Q: The target is a stress-response A/B barrel domain-containing protein from the grass family, Poaceae: MAPRSIALALRSSLQSHSECGMGEVKHLCLVKFKEGVVVEDVLKGMADLAAQMDMVKSFEWGQDVLNQEMLTQGFTHVFSLTFASADDLTAYVSHEKHAAFAATFMAALEKVVVIDFPVAIAKPPPQA

The starting binder is a nanobody: QVQLQESGGGLVQPGSSLRLSCAASGFTFSKYAMAWVRQAPGKGPEWVSSISPESDYIWYATSVKGRFSISRDNPSKTLYLQMNSLRPEDSAVYYCARLKYTGEEGLIAYRGQGTQVTVSS

Computed backbone of the complex, before any changes:
Amino acid sequence: MAPRSIALALRSSLQSHSECGMGEVKHLCLVKFKEGVVVEDVLKGMADLAAQMDMVKSFEWGQDVLNQEMLTQGFTHVFSLTFASADDLTAYVSHEKHAAFAATFMAALEKVVVIDFPVAIAKPPPQA
Amino acid sequence: QVQLQESGGGLVQPGSSLRLSCAASGFTFSKYAMAWVRQAPGKGPEWVSSISPESDYIWYATSVKGRFSISRDNPSKTLYLQMNSLRPEDSAVYYCARLKYTGEEGLIAYRGQGTQVTVSS
């Protein structure tokens, strides 16, 4: 029997757009983990990956505090990565370290939504 | 013509060790992340461990962490899985997988034929 390809299809909408390279881009993941997953290990894995990847400007994550399933749609955690440009995001998603992590990340998830968007700021953060 | 050939499986008693090997050809082995995936009868595939091209990023599933060790030797184009303290629940067909992430299709895993590991008393 010939070798089999396992397509773990998390399709990305980040195929190149000429205008996406003009400003910061966020990569936002809403997730629900499968039962029995040690969430702390997944979070450490993502943090370790981000720390090794120079194109990642920042990495943040959190757990939902609202606890209202109708509003959260069952998602429990959010991951947010920031990139200086769409090209940097493309370099991140195509990086072989990301590929090594992505296989294990997707296997831990019951469901996931990924949104990538150029940042538009209406209210700048407070100055320090 | 990606080729992955797993070997080193067998029938062993609980507490035993086995070392799996995967010989790769048909692609530039040193440029790809690799993984081990296992599948027990009647269950879906389970990712066991993954390793980056330069071995500087390694991940383990919680069920095997501390017992299994993934490694690779890029000059010989070989991926390894050292499995210690084997348990009956480790029984499965183990597949070597080459990983690639593309923007259009996401994560793609190309796997070999597998090697059977059976742990029973």

Where do they meet?

A: Mainly on two helical stretches of the target, D41 to Q52 and V93 to A107. The second offers an alanine-rich, nonpolar surface beside the charged E96 and K97. The starting model also lays the target's N-terminal segment along the binder's CDR3 loop. Numbering runs sequentially along each chain, not by an antibody scheme. Every structure and effect on binding here is computed, not measured.

Q: What does D to T at position 56, in the binder's CDR2, do?

A: The mutant ranks worse. D56 forms a salt bridge with target K97, and with threonine the model finds no reliable pose. A neutral side chain cannot replace that charge pairing, which probably explains the drop.

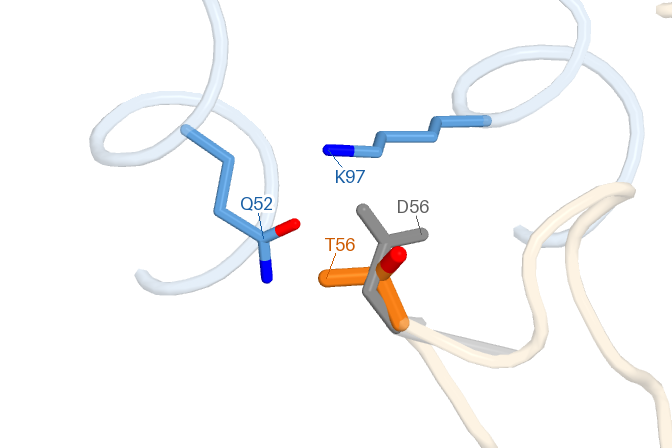
D to T at position 56, overlaid on the earlier pose near target Q52 and K97, with the old side chain gray, the new one orange and target residues blue. Dashes in these pictures mark polar contacts in a single prediction; only those that persist from model to model count as bonds in the text.

Q: And Y to L at position 57, next door?

A: This is a better predicted binder and becomes the incumbent, the design that later changes build on. Leucine gives up tyrosine's hydrogen bond to the target's G45 backbone and its contacts with A100 and F101, keeps D48, L49 and K97, and adds Q52. Binder W59 now reaches target A100, so the smaller residue may give its neighbor room. Binder K65 also pairs with target D41, while binder S52 and T62 lose contacts.

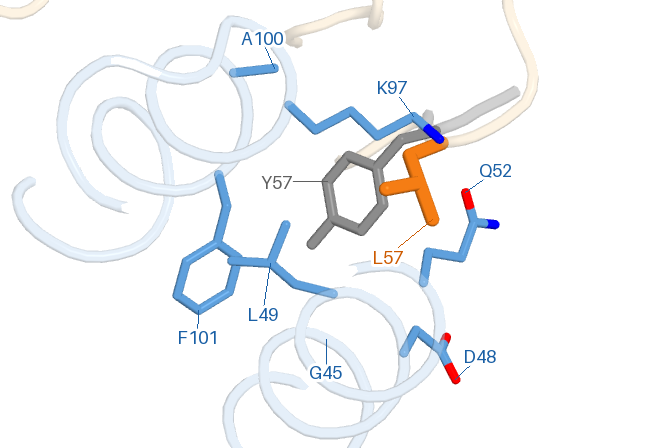
Y to L at position 57, among target G45, D48, L49, Q52, K97, A100 and F101.

Q: What about S to M at position 50, also in CDR2?

A: It ranks worse than the incumbent. Serine sits against target A100 and hydrogen-bonds to its backbone. Methionine touches target A99 and A100 but loses the bond, and the binder docks differently, perhaps to accommodate the longer side chain.

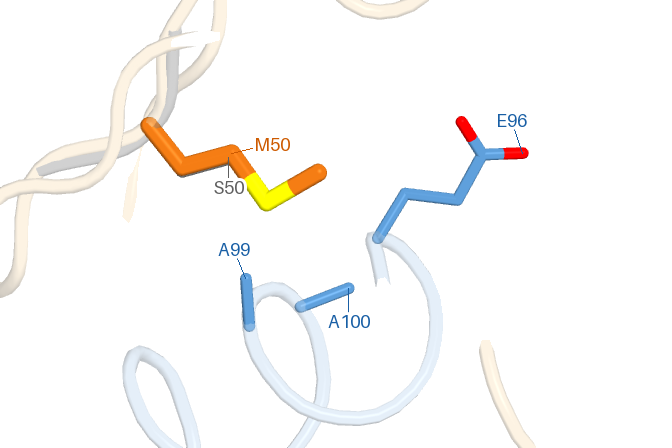
S to M at position 50 near target E96, A99 and A100, with the old binder overlaid on the new pose.

Q: In CDR3, how does Y to L at position 110 fare?

A: About the same, so the incumbent stays. Tyrosine only grazes target R4 and S5, and leucine rests against S5. Binder W59 gains a hydrogen bond to the target's G45 backbone, without evident benefit.

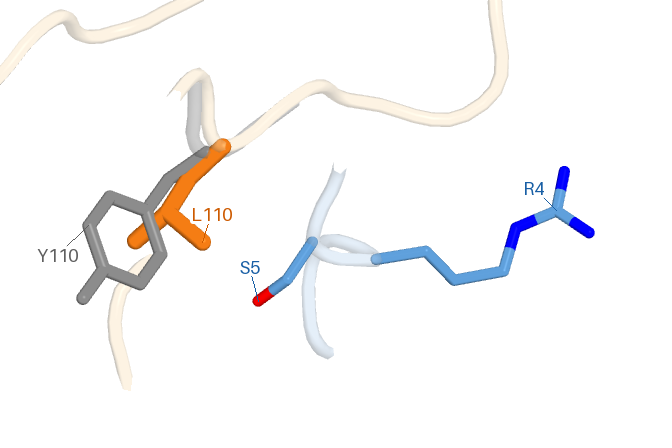
Y to L at position 110, beside target R4 and S5.

Q: And L to M at position 107?

A: By the model, this mutant is less likely to bind. Leucine lies against target L8, A99, A102 and A103, with a backbone hydrogen bond to L8. Methionine retains only A99 and A102, suggesting that branched leucine fits this surface more closely.

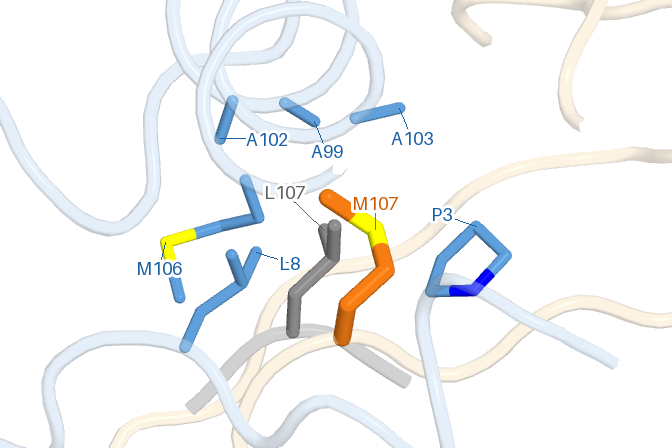
L to M at position 107, with target L8, A99, A102, A103 and M106.

Q: What comes of I to W at position 108?

A: A poorer predicted binder. Isoleucine just brushes target I6, and tryptophan finds no lasting contact. The pose shifts, with binder Y101 losing target H98 and A102 while gaining S94, so the added bulk may act indirectly.

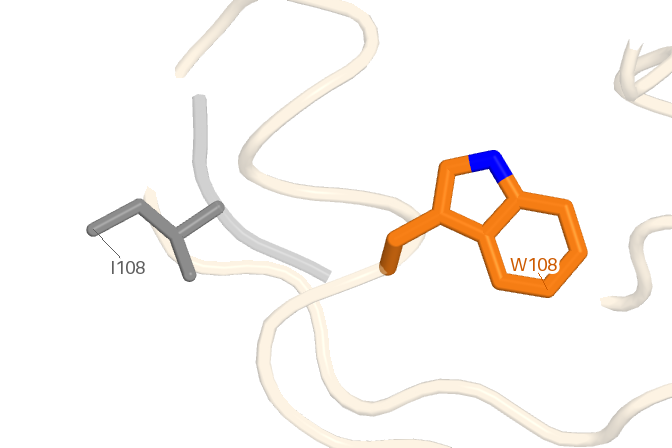
I to W at position 108, with the old binder overlaid on the new pose.

Q: Back in CDR2, what about S to Q at position 50?

A: It ranks far worse. Where serine bonds to the target's A100 backbone, glutamine leaves the binder without a dependable placement. Together with methionine, this suggests too little room for a long side chain, polar or not.

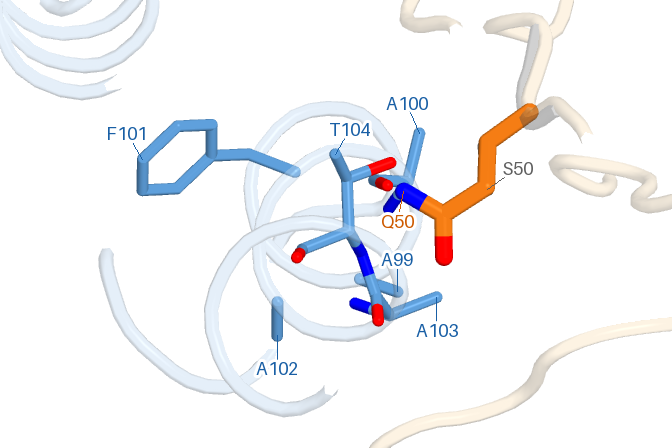
S to Q at position 50, overlaid on the earlier pose beside target A99 through T104.

Q: How does L to T at position 99, in CDR3, compare?

A: The mutant is a far poorer predicted binder. Leucine meets target A99, whereas with threonine the pose is uncertain. The shorter, more polar residue may fail to cover that nonpolar spot.

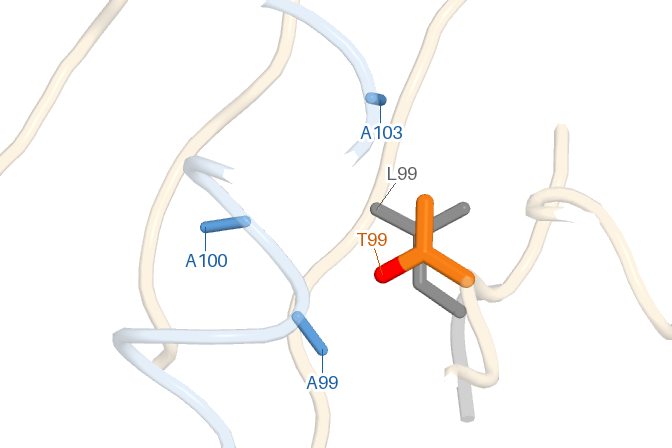
L to T at position 99, near target A99, A100 and A103.

Q: And E to D at position 104?

A: The ranking hardly moves, and the change is not kept. Glutamate skims target R11 and S12, and the shorter aspartate skims only R11. Binder T62 regains its contact with target V38.

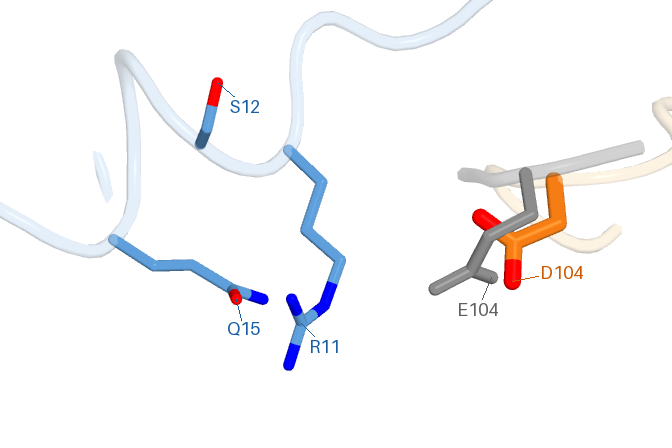
E to D at position 104, near target R11, S12 and Q15.

Q: What about E to H at position 104?

A: It ranks about level with the incumbent, which stays. Histidine makes no consistent contact, and binder L107 loses target A102. The negative charge here seems to contribute little.

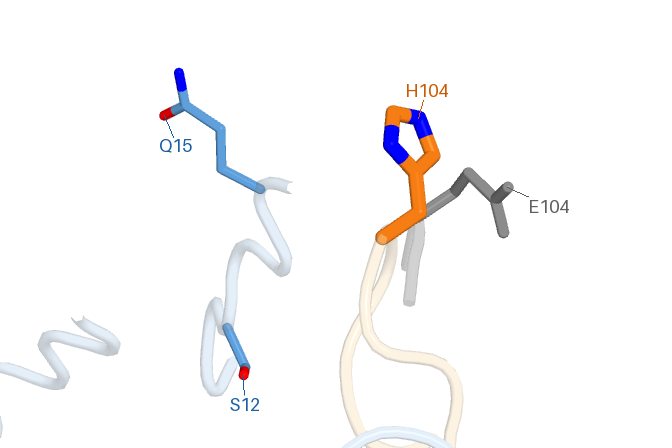
E to H at position 104, near target S12 and Q15.

Q: What happens with G to P at position 103?

A: The mutant ranks better and becomes the incumbent. Glycine makes a backbone hydrogen bond with target S12, while proline instead sits against V93 on the target's helix. The nonpolar contact may help, as may proline's stiffening of the loop.

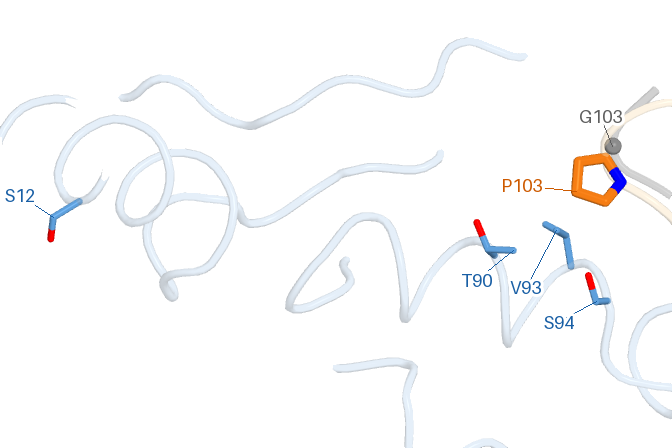
G to P at position 103, with target S12, T90, V93 and S94.

Q: And L to W at position 99?

A: Binding is far less likely, by the model. Leucine's contact with target A99 gives way to an uncertain pose. Since both smaller threonine and larger tryptophan fare badly, the space appears to suit a medium-sized nonpolar residue.

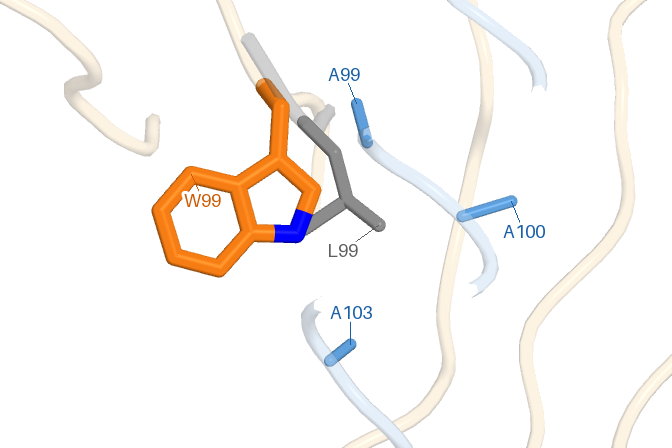
L to W at position 99, overlaid on the earlier pose near target A99, A100 and A103.

Q: How about W to M at position 59, in CDR2?

A: It ranks far worse. Tryptophan spans both target helices, touching G45, A100, F101 and T104 and hydrogen-bonding to the G45 backbone. Methionine meets target V42, T104 and A108 in a different pose. A thin, flexible chain probably cannot stand in for the broad ring.

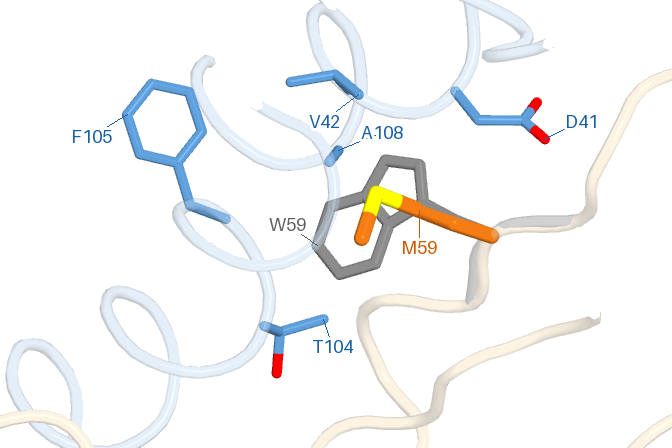
W to M at position 59 near target V42, T104 and A108, with the old binder overlaid on the new pose.

Q: What does L to D at position 107 give?

A: A much poorer predicted binder. Leucine covers target A99, A102 and A103, but aspartate merely grazes A2. The pose shifts, and binder Y101 loses target H98, A99 and A102. These alanine side chains offer a charge no partner, so burying one is probably costly.

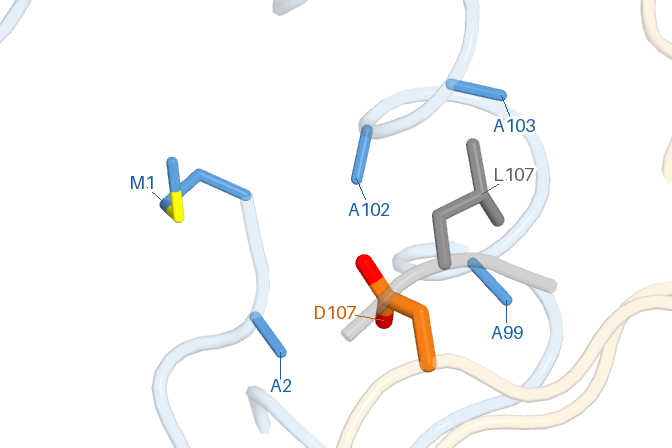
L to D at position 107, with target M1, A2, A99, A102 and A103.

Q: In CDR1, what about A to K at position 33?

A: This mutant ranks far worse. Alanine nestles against target A100, and its backbone hydrogen-bonds to target E96. Lysine yields no convincing pose despite that nearby acid, possibly because it is too long to fit.

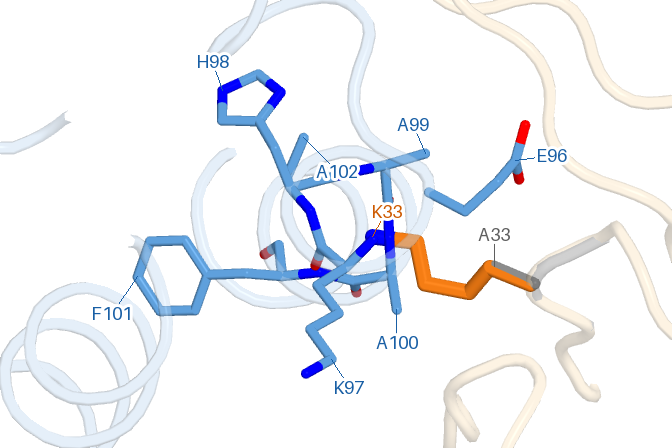
A to K at position 33, overlaid on the earlier pose beside target E96 through A102.

Q: And L to Y at position 57, now that the binder carries P103?

A: It ranks worse, so leucine stays. Tyrosine recovers its bond to the target's G45 backbone and its contacts with A100 and F101, but loses Q52. The pose shifts, and binder W59 loses those same A100 and F101 contacts, suggesting that the two rings compete for one surface.

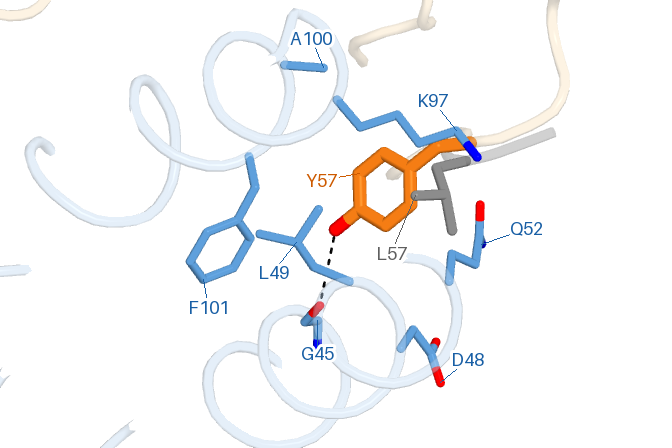
L to Y at position 57, among target G45, D48, L49, Q52, K97, A100 and F101.

Q: How does P to S at position 53, in CDR2, fare?

A: By the model it is more likely to bind, and it becomes the incumbent. Proline simply rests against target E96. Serine keeps that contact and hydrogen-bonds to E96 through both backbone and side chain, which have donors that proline lacks. That apparently outweighs binder A33 losing its own bond to E96.

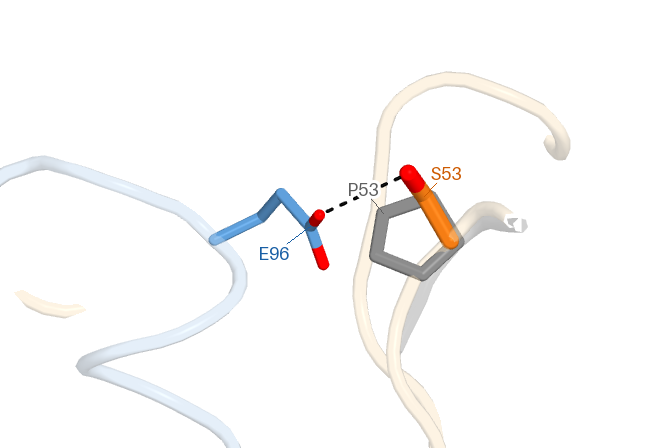
P to S at position 53, beside target E96.

Q: And A to R at position 33?

A: The mutant is a far poorer predicted binder. Alanine fits against target E96 and A100, while with arginine the binder cannot be placed reliably. Crowding is plausible, as with lysine, though these two mutants cannot separate size from charge.

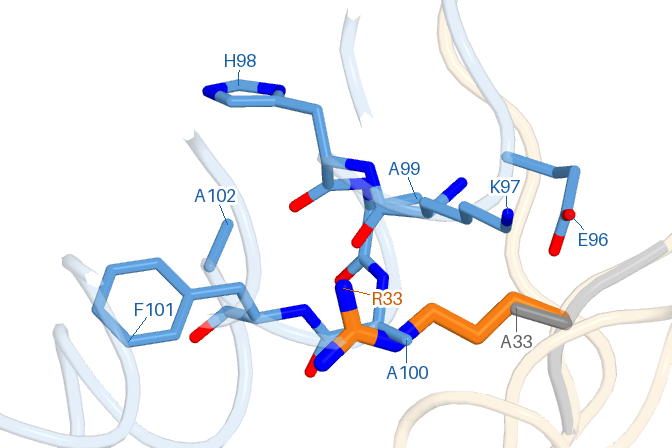
A to R at position 33, overlaid on the earlier pose beside target E96 through A102.

Q: Which design ranks best overall?

A: The one carrying Y to L at position 57, G to P at position 103 and P to S at position 53. It ranks far better than the start, and its interface is predicted with confidence.

Its sequence is: QVQLQESGGGLVQPGSSLRLSCAASGFTFSKYAMAWVRQAPGKGPEWVSSISSESDLIWYATSVKGRFSISRDNPSKTLYLQMNSLRPEDSAVYYCARLKYTPEEGLIAYRGQGTQVTVSS

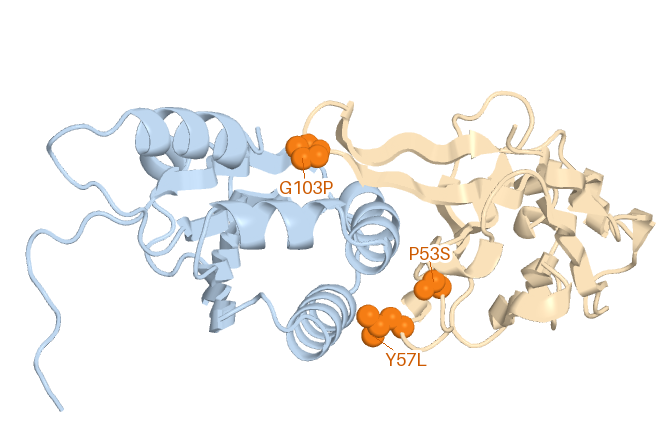
The whole final complex, with the target pale blue, the binder pale orange and side chains that differ from the start as orange spheres.

Q: What does this target want from a binder?

A: The predictions favor close nonpolar cover of its helices: a broad tryptophan at binder position 59 with leucine beside it at 57, leucines at 99 and 107 over the target's alanines, and proline at 103 against target V93. Binder W47 and Y101 also cover this surface, though no mutant tests them. For the target's charged residues, the predictions favor aspartate at binder position 56 facing K97 and serine at 53 facing E96.

They also favor small residues where the binder meets target A100, alanine at 33 and serine at 50. They disfavor long side chains at either, along with threonine or tryptophan at 99, methionine or a negative charge at 107, and a bulky ring at 108. Binder positions 104 and 110, which face the target's N-terminal segment, appear tolerant of the changes tried.